# Shaping a minibinder for a Nocardia SmtB homolog

The starting design is a 69-residue minibinder with three helices. It lays the first two against its target, a homolog of the transcriptional repressor SmtB from Nocardia. Every structure and every effect on binding described here is a computed prediction, not a measurement.

Target sequence: MGEPQSTKGSPVQRGQLALRGVDIRAWARRFDLLSDPGRLEILLCLHRCPGITVGELAAATGRTENSISQALRVLRHENFITSTRMGRAVANHLDDPIIHEVLHNIGATHD

Starting design: NSPEDDEEYEAALEEVMDQVLDLFRELSDNPKAKALKKRFNEYLYYGSPKEKVEEFSIMLEELKEIAAQ

Structure prediction before any mutation:
């Protein structure tokens, strides 16, 4: 079945080890979050421009402020962003380092 | 249609959304709740605050029925 001197274990054992190293439910929740085009647009803007406001997000995405506010409410409910009042404006920040890294890899360009 | 009408419904919208989102989390593996979540995400970007309150209130009652199973 296996090699006489295998240090890697069987395919089953290697699969089990791979699963033990990953919080599958947390990743599934993040992918579910990212699957919505409107939320993805907002998250990319937050990644590039920490502290961006609702009005600025609406202008950047072409969506209404109401729609942006409600999408941000979903993100806050899931604890992926923090919003801070700055006078009459609300500044928004991405808080999840894993989402930050995913956004870096999927389309955020650097010069 | 006045801005005051939209402002009134915005507070109601916040309340119904929090309840809907809590139930989506509780029922995350339920197929009917997943279908409702897809409709929620699509509807989130359309309509006035009043229309959203009406639609999401219907979803909330349906989610409560699913949770009571």

Binder helix 1 runs along the target helix that carries Gln70, Arg73, Val74 and His77. In binder helix 2, Phe40 and Leu44 cover more of that helix, while Tyr45 reaches the target's Asp36, Gly38 and Arg63. Salt bridges and hydrogen bonds surround these contacts.

Each trial makes substitutions in the binder and compares the result with the reference, the best design so far.

## Helix 1 and the loop after it

Does R25K loosen the binder's hold on the target? No, the predicted hold is about the same, and the starting design remains the reference. In helix 1, binder Arg25 hydrogen-bonds to target His77 and forms a salt bridge with Glu78, whereas lysine only grazes Glu78. Those bonds appear dispensable, at least with a positive charge still in place.

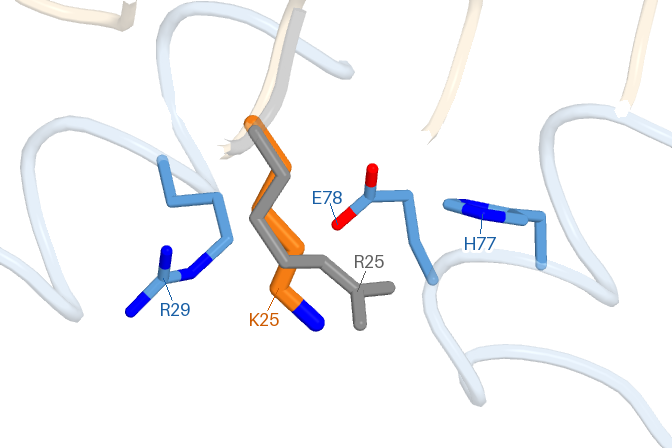
R25K near target Arg29, His77 and Glu78, with the old side chain gray, the new one orange and target residues blue. The close-ups each come from a single predicted structure, whose polar contacts are dashed; the discussion ignores those that don't recur across predictions.

Would you agree that S28E makes a better binder? It does in the prediction, and the variant becomes the reference. Binder Ser28, in the loop after helix 1, has no lasting contact with the target. Glutamate is longer and negatively charged, and its salt bridges to target Arg25 and Arg29 probably explain the gain.

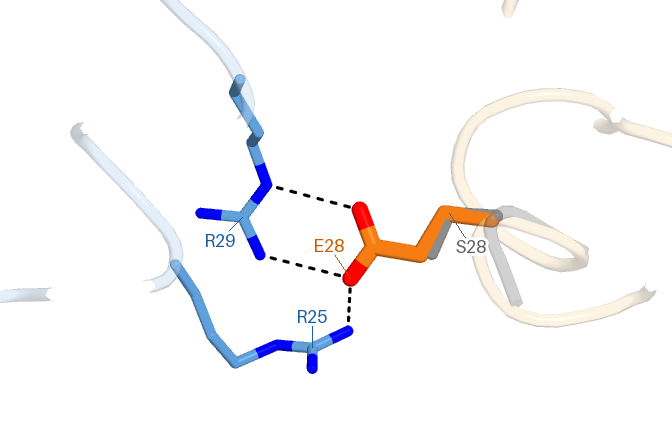
S28E with target Arg25 and Arg29.

What is the verdict on L21Y with R25H? Unfavourable: predicted binding is far weaker, and both are dropped. In the reference, binder Leu21 rests against target Val74 and His77, and binder Arg25 pairs with Glu78. The variant cannot be placed reliably on the target, so its contacts are unknown. Tyrosine may crowd a leucine-sized space, and histidine is shorter than arginine and mostly uncharged, but the trial cannot separate their effects.

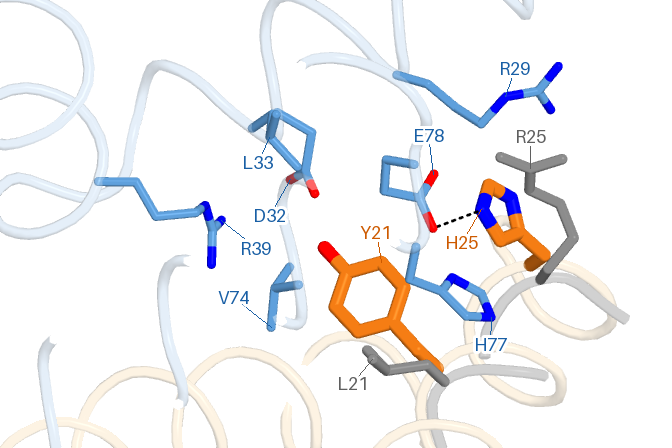
L21Y and R25H with target Arg29, Asp32, Leu33, Arg39, Val74, His77 and Glu78.

## Helix 2 and the turn into helix 3

Is it true that L44I with K52L would outperform the reference? Yes, the pair is predicted to do so and is carried forward. Binder Leu44 in helix 2 lies against target Gln70 and Ala71, and isoleucine keeps only Gln70. In helix 3, Lys52 hydrogen-bonds to target Asn66, while leucine just brushes Gln70.

Elsewhere, binder Arg25 settles against target Arg29, binder Asp18 loses its salt bridge to Arg73, and the backbone of binder Tyr45 releases Ser67. These contacts do not readily explain the improvement, and neither substitution can be credited alone.

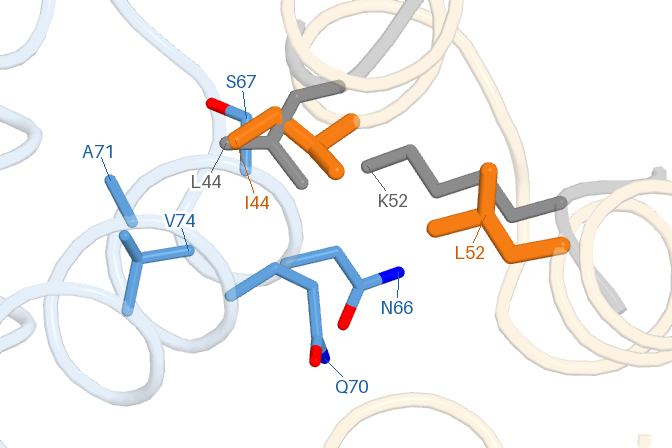
L44I and K52L with target Asn66, Ser67, Gln70, Ala71 and Val74.

Does G47L belong under stronger binder, weaker binder or no change? Stronger, as modelled, so it joins the reference. Neither residue at this loop position holds a steady target contact here, but the backbone of binder Ile44 gains a hydrogen bond to target Ser67. Replacing flexible glycine may steady the turn and help position the end of helix 2.

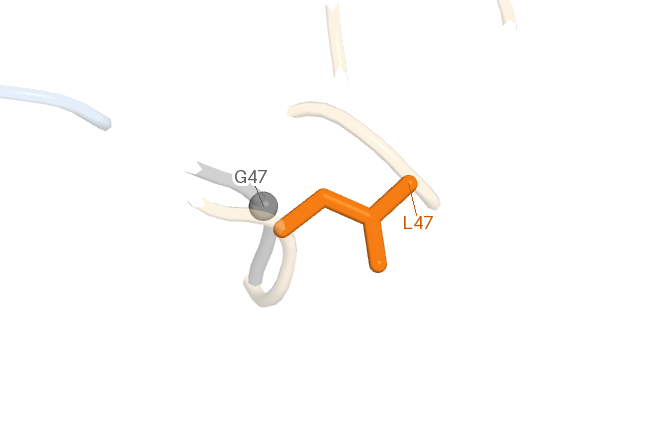
G47L, with no target residue near enough to draw.

## The flanks and centre of the binding face

Is E15P likely to reinforce the interaction? No, predicted binding stays about as it is, and the reference stands. Neither glutamate nor proline at this helix 1 position engages the target. Proline usually strains a helix, so the tie is no general licence to use it.

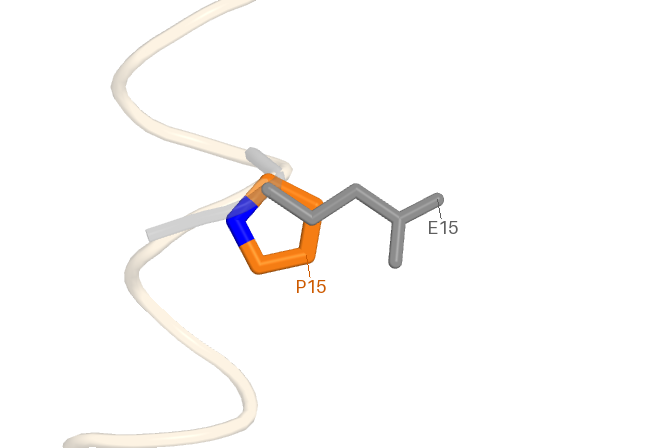
E15P, with no target residue within drawing range.

Do E42K and P49I together weaken the hold? No, the computed hold is essentially unaffected, and neither is kept. The charge reversal at position 42 in helix 2 involves no steady target contact. At the start of helix 3, isoleucine leans on target Asn66 just as proline does, so that contact does not seem to need the ring.

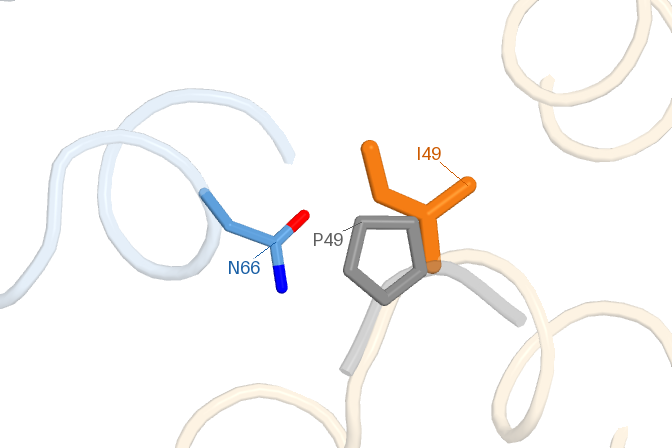
P49I with target Asn66.

Would you agree that M17Y with I44M improves on the reference? The prediction disagrees: the variant binds worse and is set aside. Binder Met17 in helix 1 lies against target Gln70 and Arg73, and tyrosine adds Val74 and a hydrogen bond to Gln70. Methionine at position 44 extends the packing from Gln70 to Ala71 and Val74 but loses the backbone bond to Ser67.

Binder Leu52 also closes on Gln70, yet binder Leu13, Glu14 and Tyr45 lose their packing against Gln70, Arg73 and Arg63, respectively. Perhaps the larger and longer side chains shift the binder, buying local contact at their neighbours' expense.

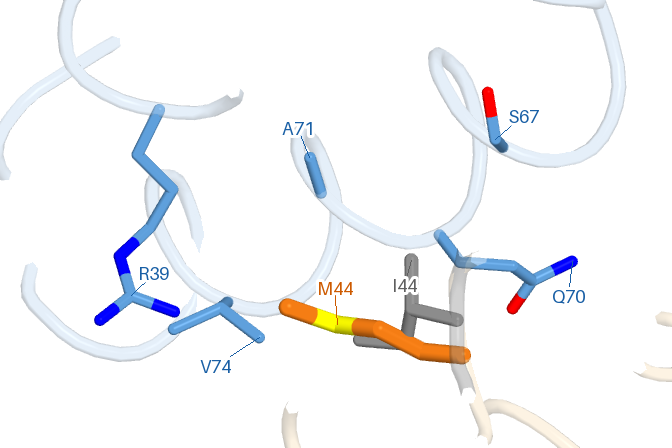
I44M with target Arg39, Ser67, Gln70, Ala71 and Val74.

What is the verdict on L47K? Neutral: predicted binding is about unchanged, and leucine stays. Lysine has no steady target contact in this loop either. That such different side chains serve equally well suggests the earlier gain came from replacing glycine, more than from adding a hydrophobic group.

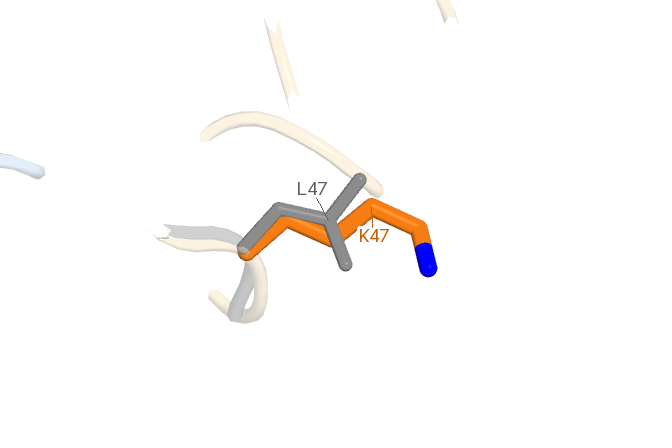
L47K, with no target residue close enough to show.

Is it true that R25K with I44P would beat the reference? No, it is predicted to fall far short and is discarded. Binder Arg25 pairs with target Glu78 and lies against the like-charged Arg29, while binder Ile44 touches Gln70 and bonds through its backbone to Ser67. No trustworthy bound arrangement emerges for the variant. Since R25K alone was tolerated earlier, suspicion falls on proline, which lacks a backbone NH and could distort helix 2 where it meets the target.

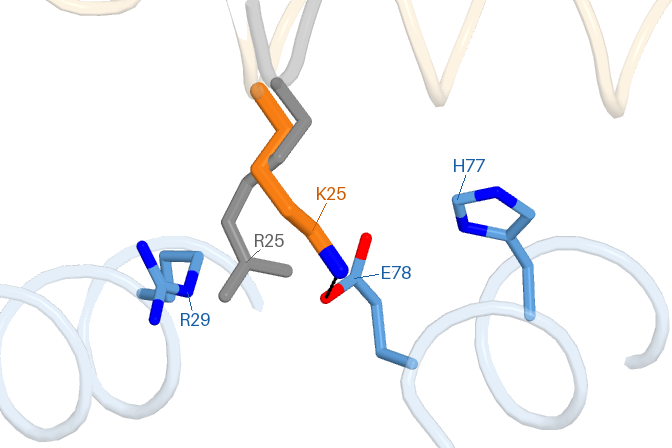
R25K with target Arg29, His77 and Glu78.

Is E14D with P49D a stronger binder, a weaker one or no different? Weaker by prediction, so the reference is retained. Aspartate at position 14 in helix 1 keeps glutamate's packing and salt bridge with target Arg73, and aspartate at 49 still meets target Asn66. The contacts leave the loss unexplained. Shorter reach at 14 or a new charge at 49 could be responsible.

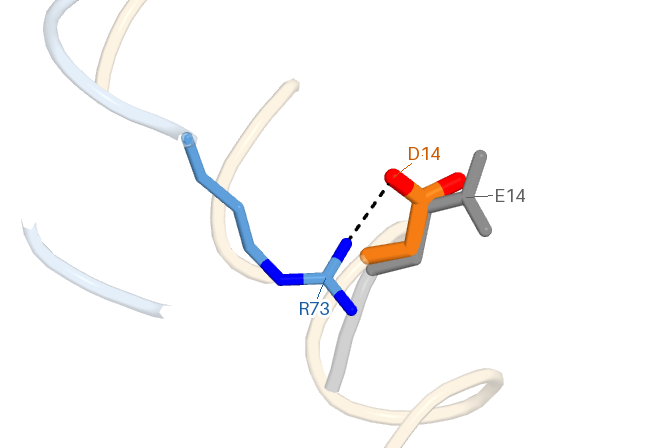
E14D with target Arg73.

Are E4A and L52A together likely to reinforce the interaction? No, they are predicted to undermine it and are not kept. Position 4, early in helix 1, has no steady target contact with either residue, and alanine at 52 skims target Gln70 as leucine does. The interface offers no clear cause, though the smaller side chain at 52 might support the binder's own fold less well.

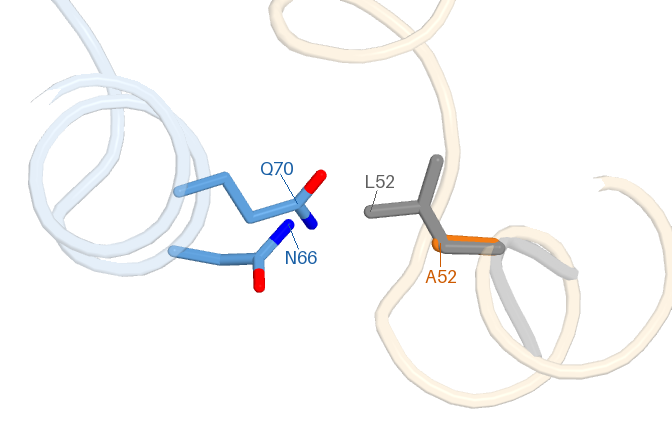
L52A with target Asn66 and Gln70.

## The loops, helix 2 and the outer surface

Does E28Y reduce the binder's hold? Yes, the modelled hold is weaker, and glutamate stays. Tyrosine in this loop rests on target Ala28 and Asp32 and hydrogen-bonds to Asp32, but gives up the salt bridges to target Arg25 and Arg29. Binder Lys37 also loses its bridge to Asp32, and binder Arg25 its packing on Arg29. With both serine and tyrosine faring worse than glutamate, negative charge looks like the useful feature.

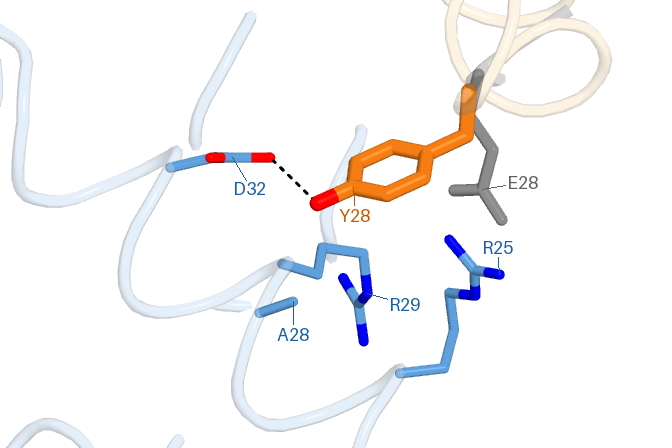
E28Y with target Arg25, Ala28, Arg29 and Asp32.

Would you agree that Y46T with M59I makes a better binder? The prediction agrees, and this variant becomes the reference. Position 46 in helix 2 and position 59 in helix 3 have no steady target contact before or after. Any benefit is presumably indirect, perhaps through how the binder's helices fit together, and cannot be assigned to either substitution.

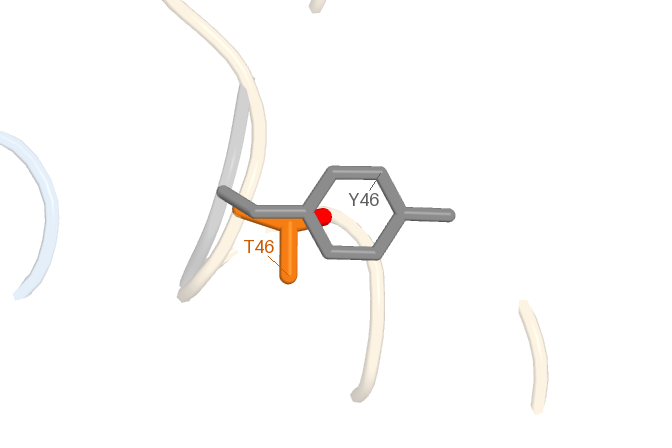
Y46T, with no target residue near enough to appear.

What is the verdict on S48T with P49I? Neutral, with predicted binding much the same, so neither is adopted. Threonine at loop position 48 grazes target Asn66 as serine does, and isoleucine again preserves proline's contact with Asn66. This edge seems to accept modest changes in shape.

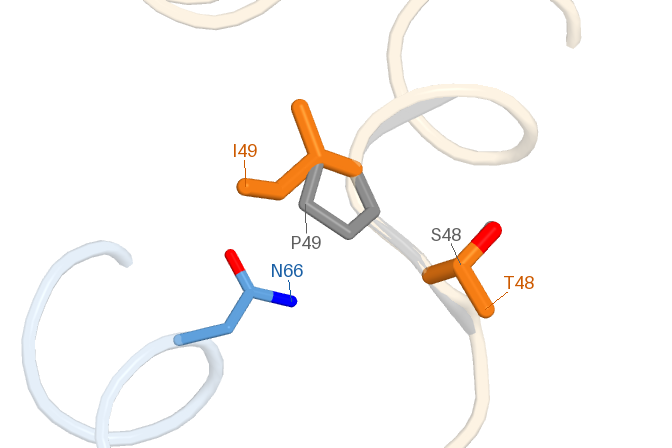
S48T and P49I with target Asn66.

Is it true that A35E with S48T would outperform the reference? No, the two designs are predicted to tie, and the reference holds. Like alanine, glutamate at position 35 in helix 2 finds no target partner, and binder Thr48 again only brushes target Asn66. An added acid seems to offer little without a positive group in reach.

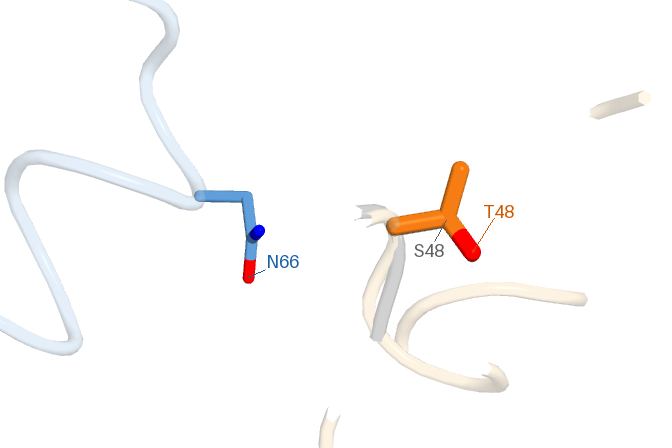
S48T with target Asn66.

Does I44H with Y45S count as stronger, weaker or unchanged? Far weaker in the prediction, and the pair is rejected. In helix 2, binder Ile44 sits against target Ser67, Gln70 and Ala71, with a backbone bond to Ser67. Histidine keeps none of this. Binder Tyr45 covers target Asp36, Gly38, Arg63 and Ala71 and hydrogen-bonds to Asp36 and the Arg39 backbone, whereas serine only skims Thr64, Asn66 and Ser67.

Binder Leu13 gains packing on Arg73, but binder Glu14 loses it, and Pro49 leaves Asn66. The two polar replacements appear to dismantle a central anchor, though their shares of the damage are unknown.

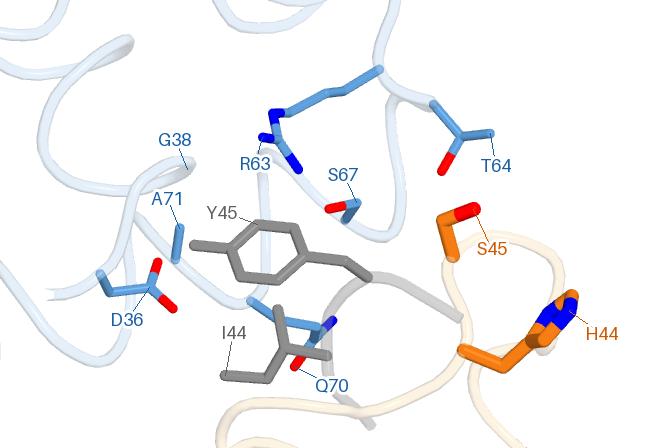
I44H and Y45S with target Asp36, Gly38, Arg63, Thr64, Ser67, Gln70 and Ala71.

Is E4A on its own likely to reinforce the interaction? No, computed binding is left about as it is, and glutamate remains. Neither residue engages the target from this end of helix 1. This points to L52A as the likelier cause of the earlier pair's loss, although the reference has since changed.

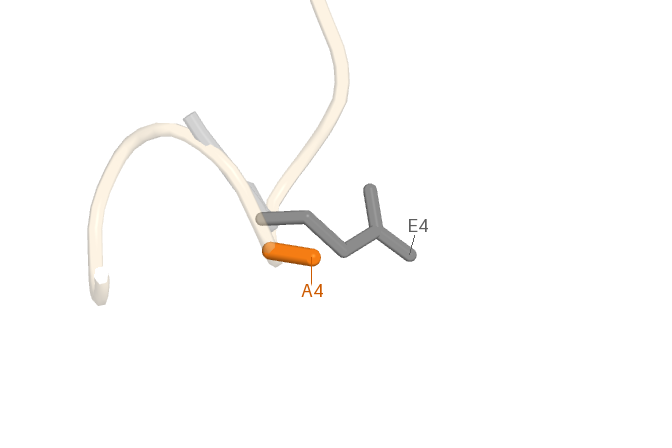
E4A, with no target residue close enough to draw.

Does A12Q weaken the hold? No, the predicted hold is about equal, and alanine is retained. Both residues suit a helix, and neither makes steady target contact from this position in helix 1, which fits the tie.

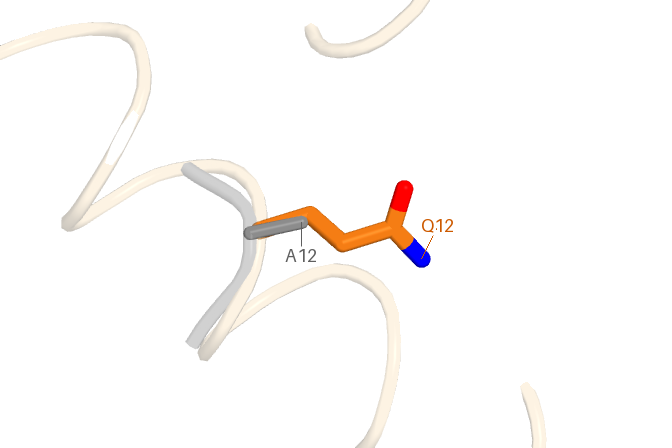
A12Q, with no target residue in drawing range.

## The assembled interface

The best design carries S28E, L44I, Y46T, G47L, K52L and M59I. It is predicted to bind far better than the starting design, with a confidently modelled interface.

Final design: NSPEDDEEYEAALEEVMDQVLDLFRELEDNPKAKALKKRFNEYIYTLSPKELVEEFSIILEELKEIAAQ

In this model, binder Glu10 hydrogen-bonds to target Gln70 and pairs with Arg73, and the backbone of binder Leu47 bonds to target Asn66.

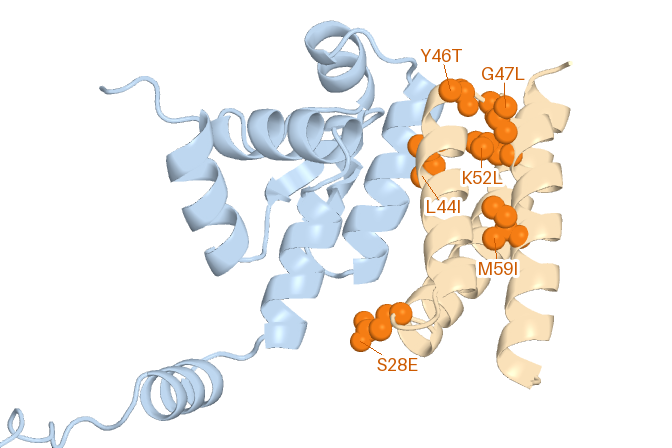
The final complex, with the target pale blue, the binder pale orange and side chains that differ from the start as orange spheres.

## What this target wants from a binder

The predictions favor a hydrophobic strip of binder Leu13, Met17, Leu21, Phe40 and Ile44 along the target helix from Ser67 to His77. Beside it, they favor tyrosine at binder position 45, whose ring packs broadly while its hydroxyl can hydrogen-bond. This support comes from modelled contacts and paired substitutions, so individual contributions remain uncertain.

Around that centre, they favor complementary charge, most clearly glutamate at binder position 28 facing target Arg25 and Arg29. The final model also pairs binder Glu10 with target Arg73, Asp29 with target Arg25 and Lys37 with target Asp32. Binder position 25 accepts arginine or lysine near target Glu78. Away from the main contacts, leucine or lysine at binder position 47 is preferred to glycine, and Leu52, Thr46 and Ile59 are worth retaining.

The predictions argue against trading away the acid at binder position 28, adding bulk around 17 and 21, putting proline at 44, or making 44 and 45 polar together. New contacts alone are a poor guide, since they can come at the cost of those already holding the binder in place.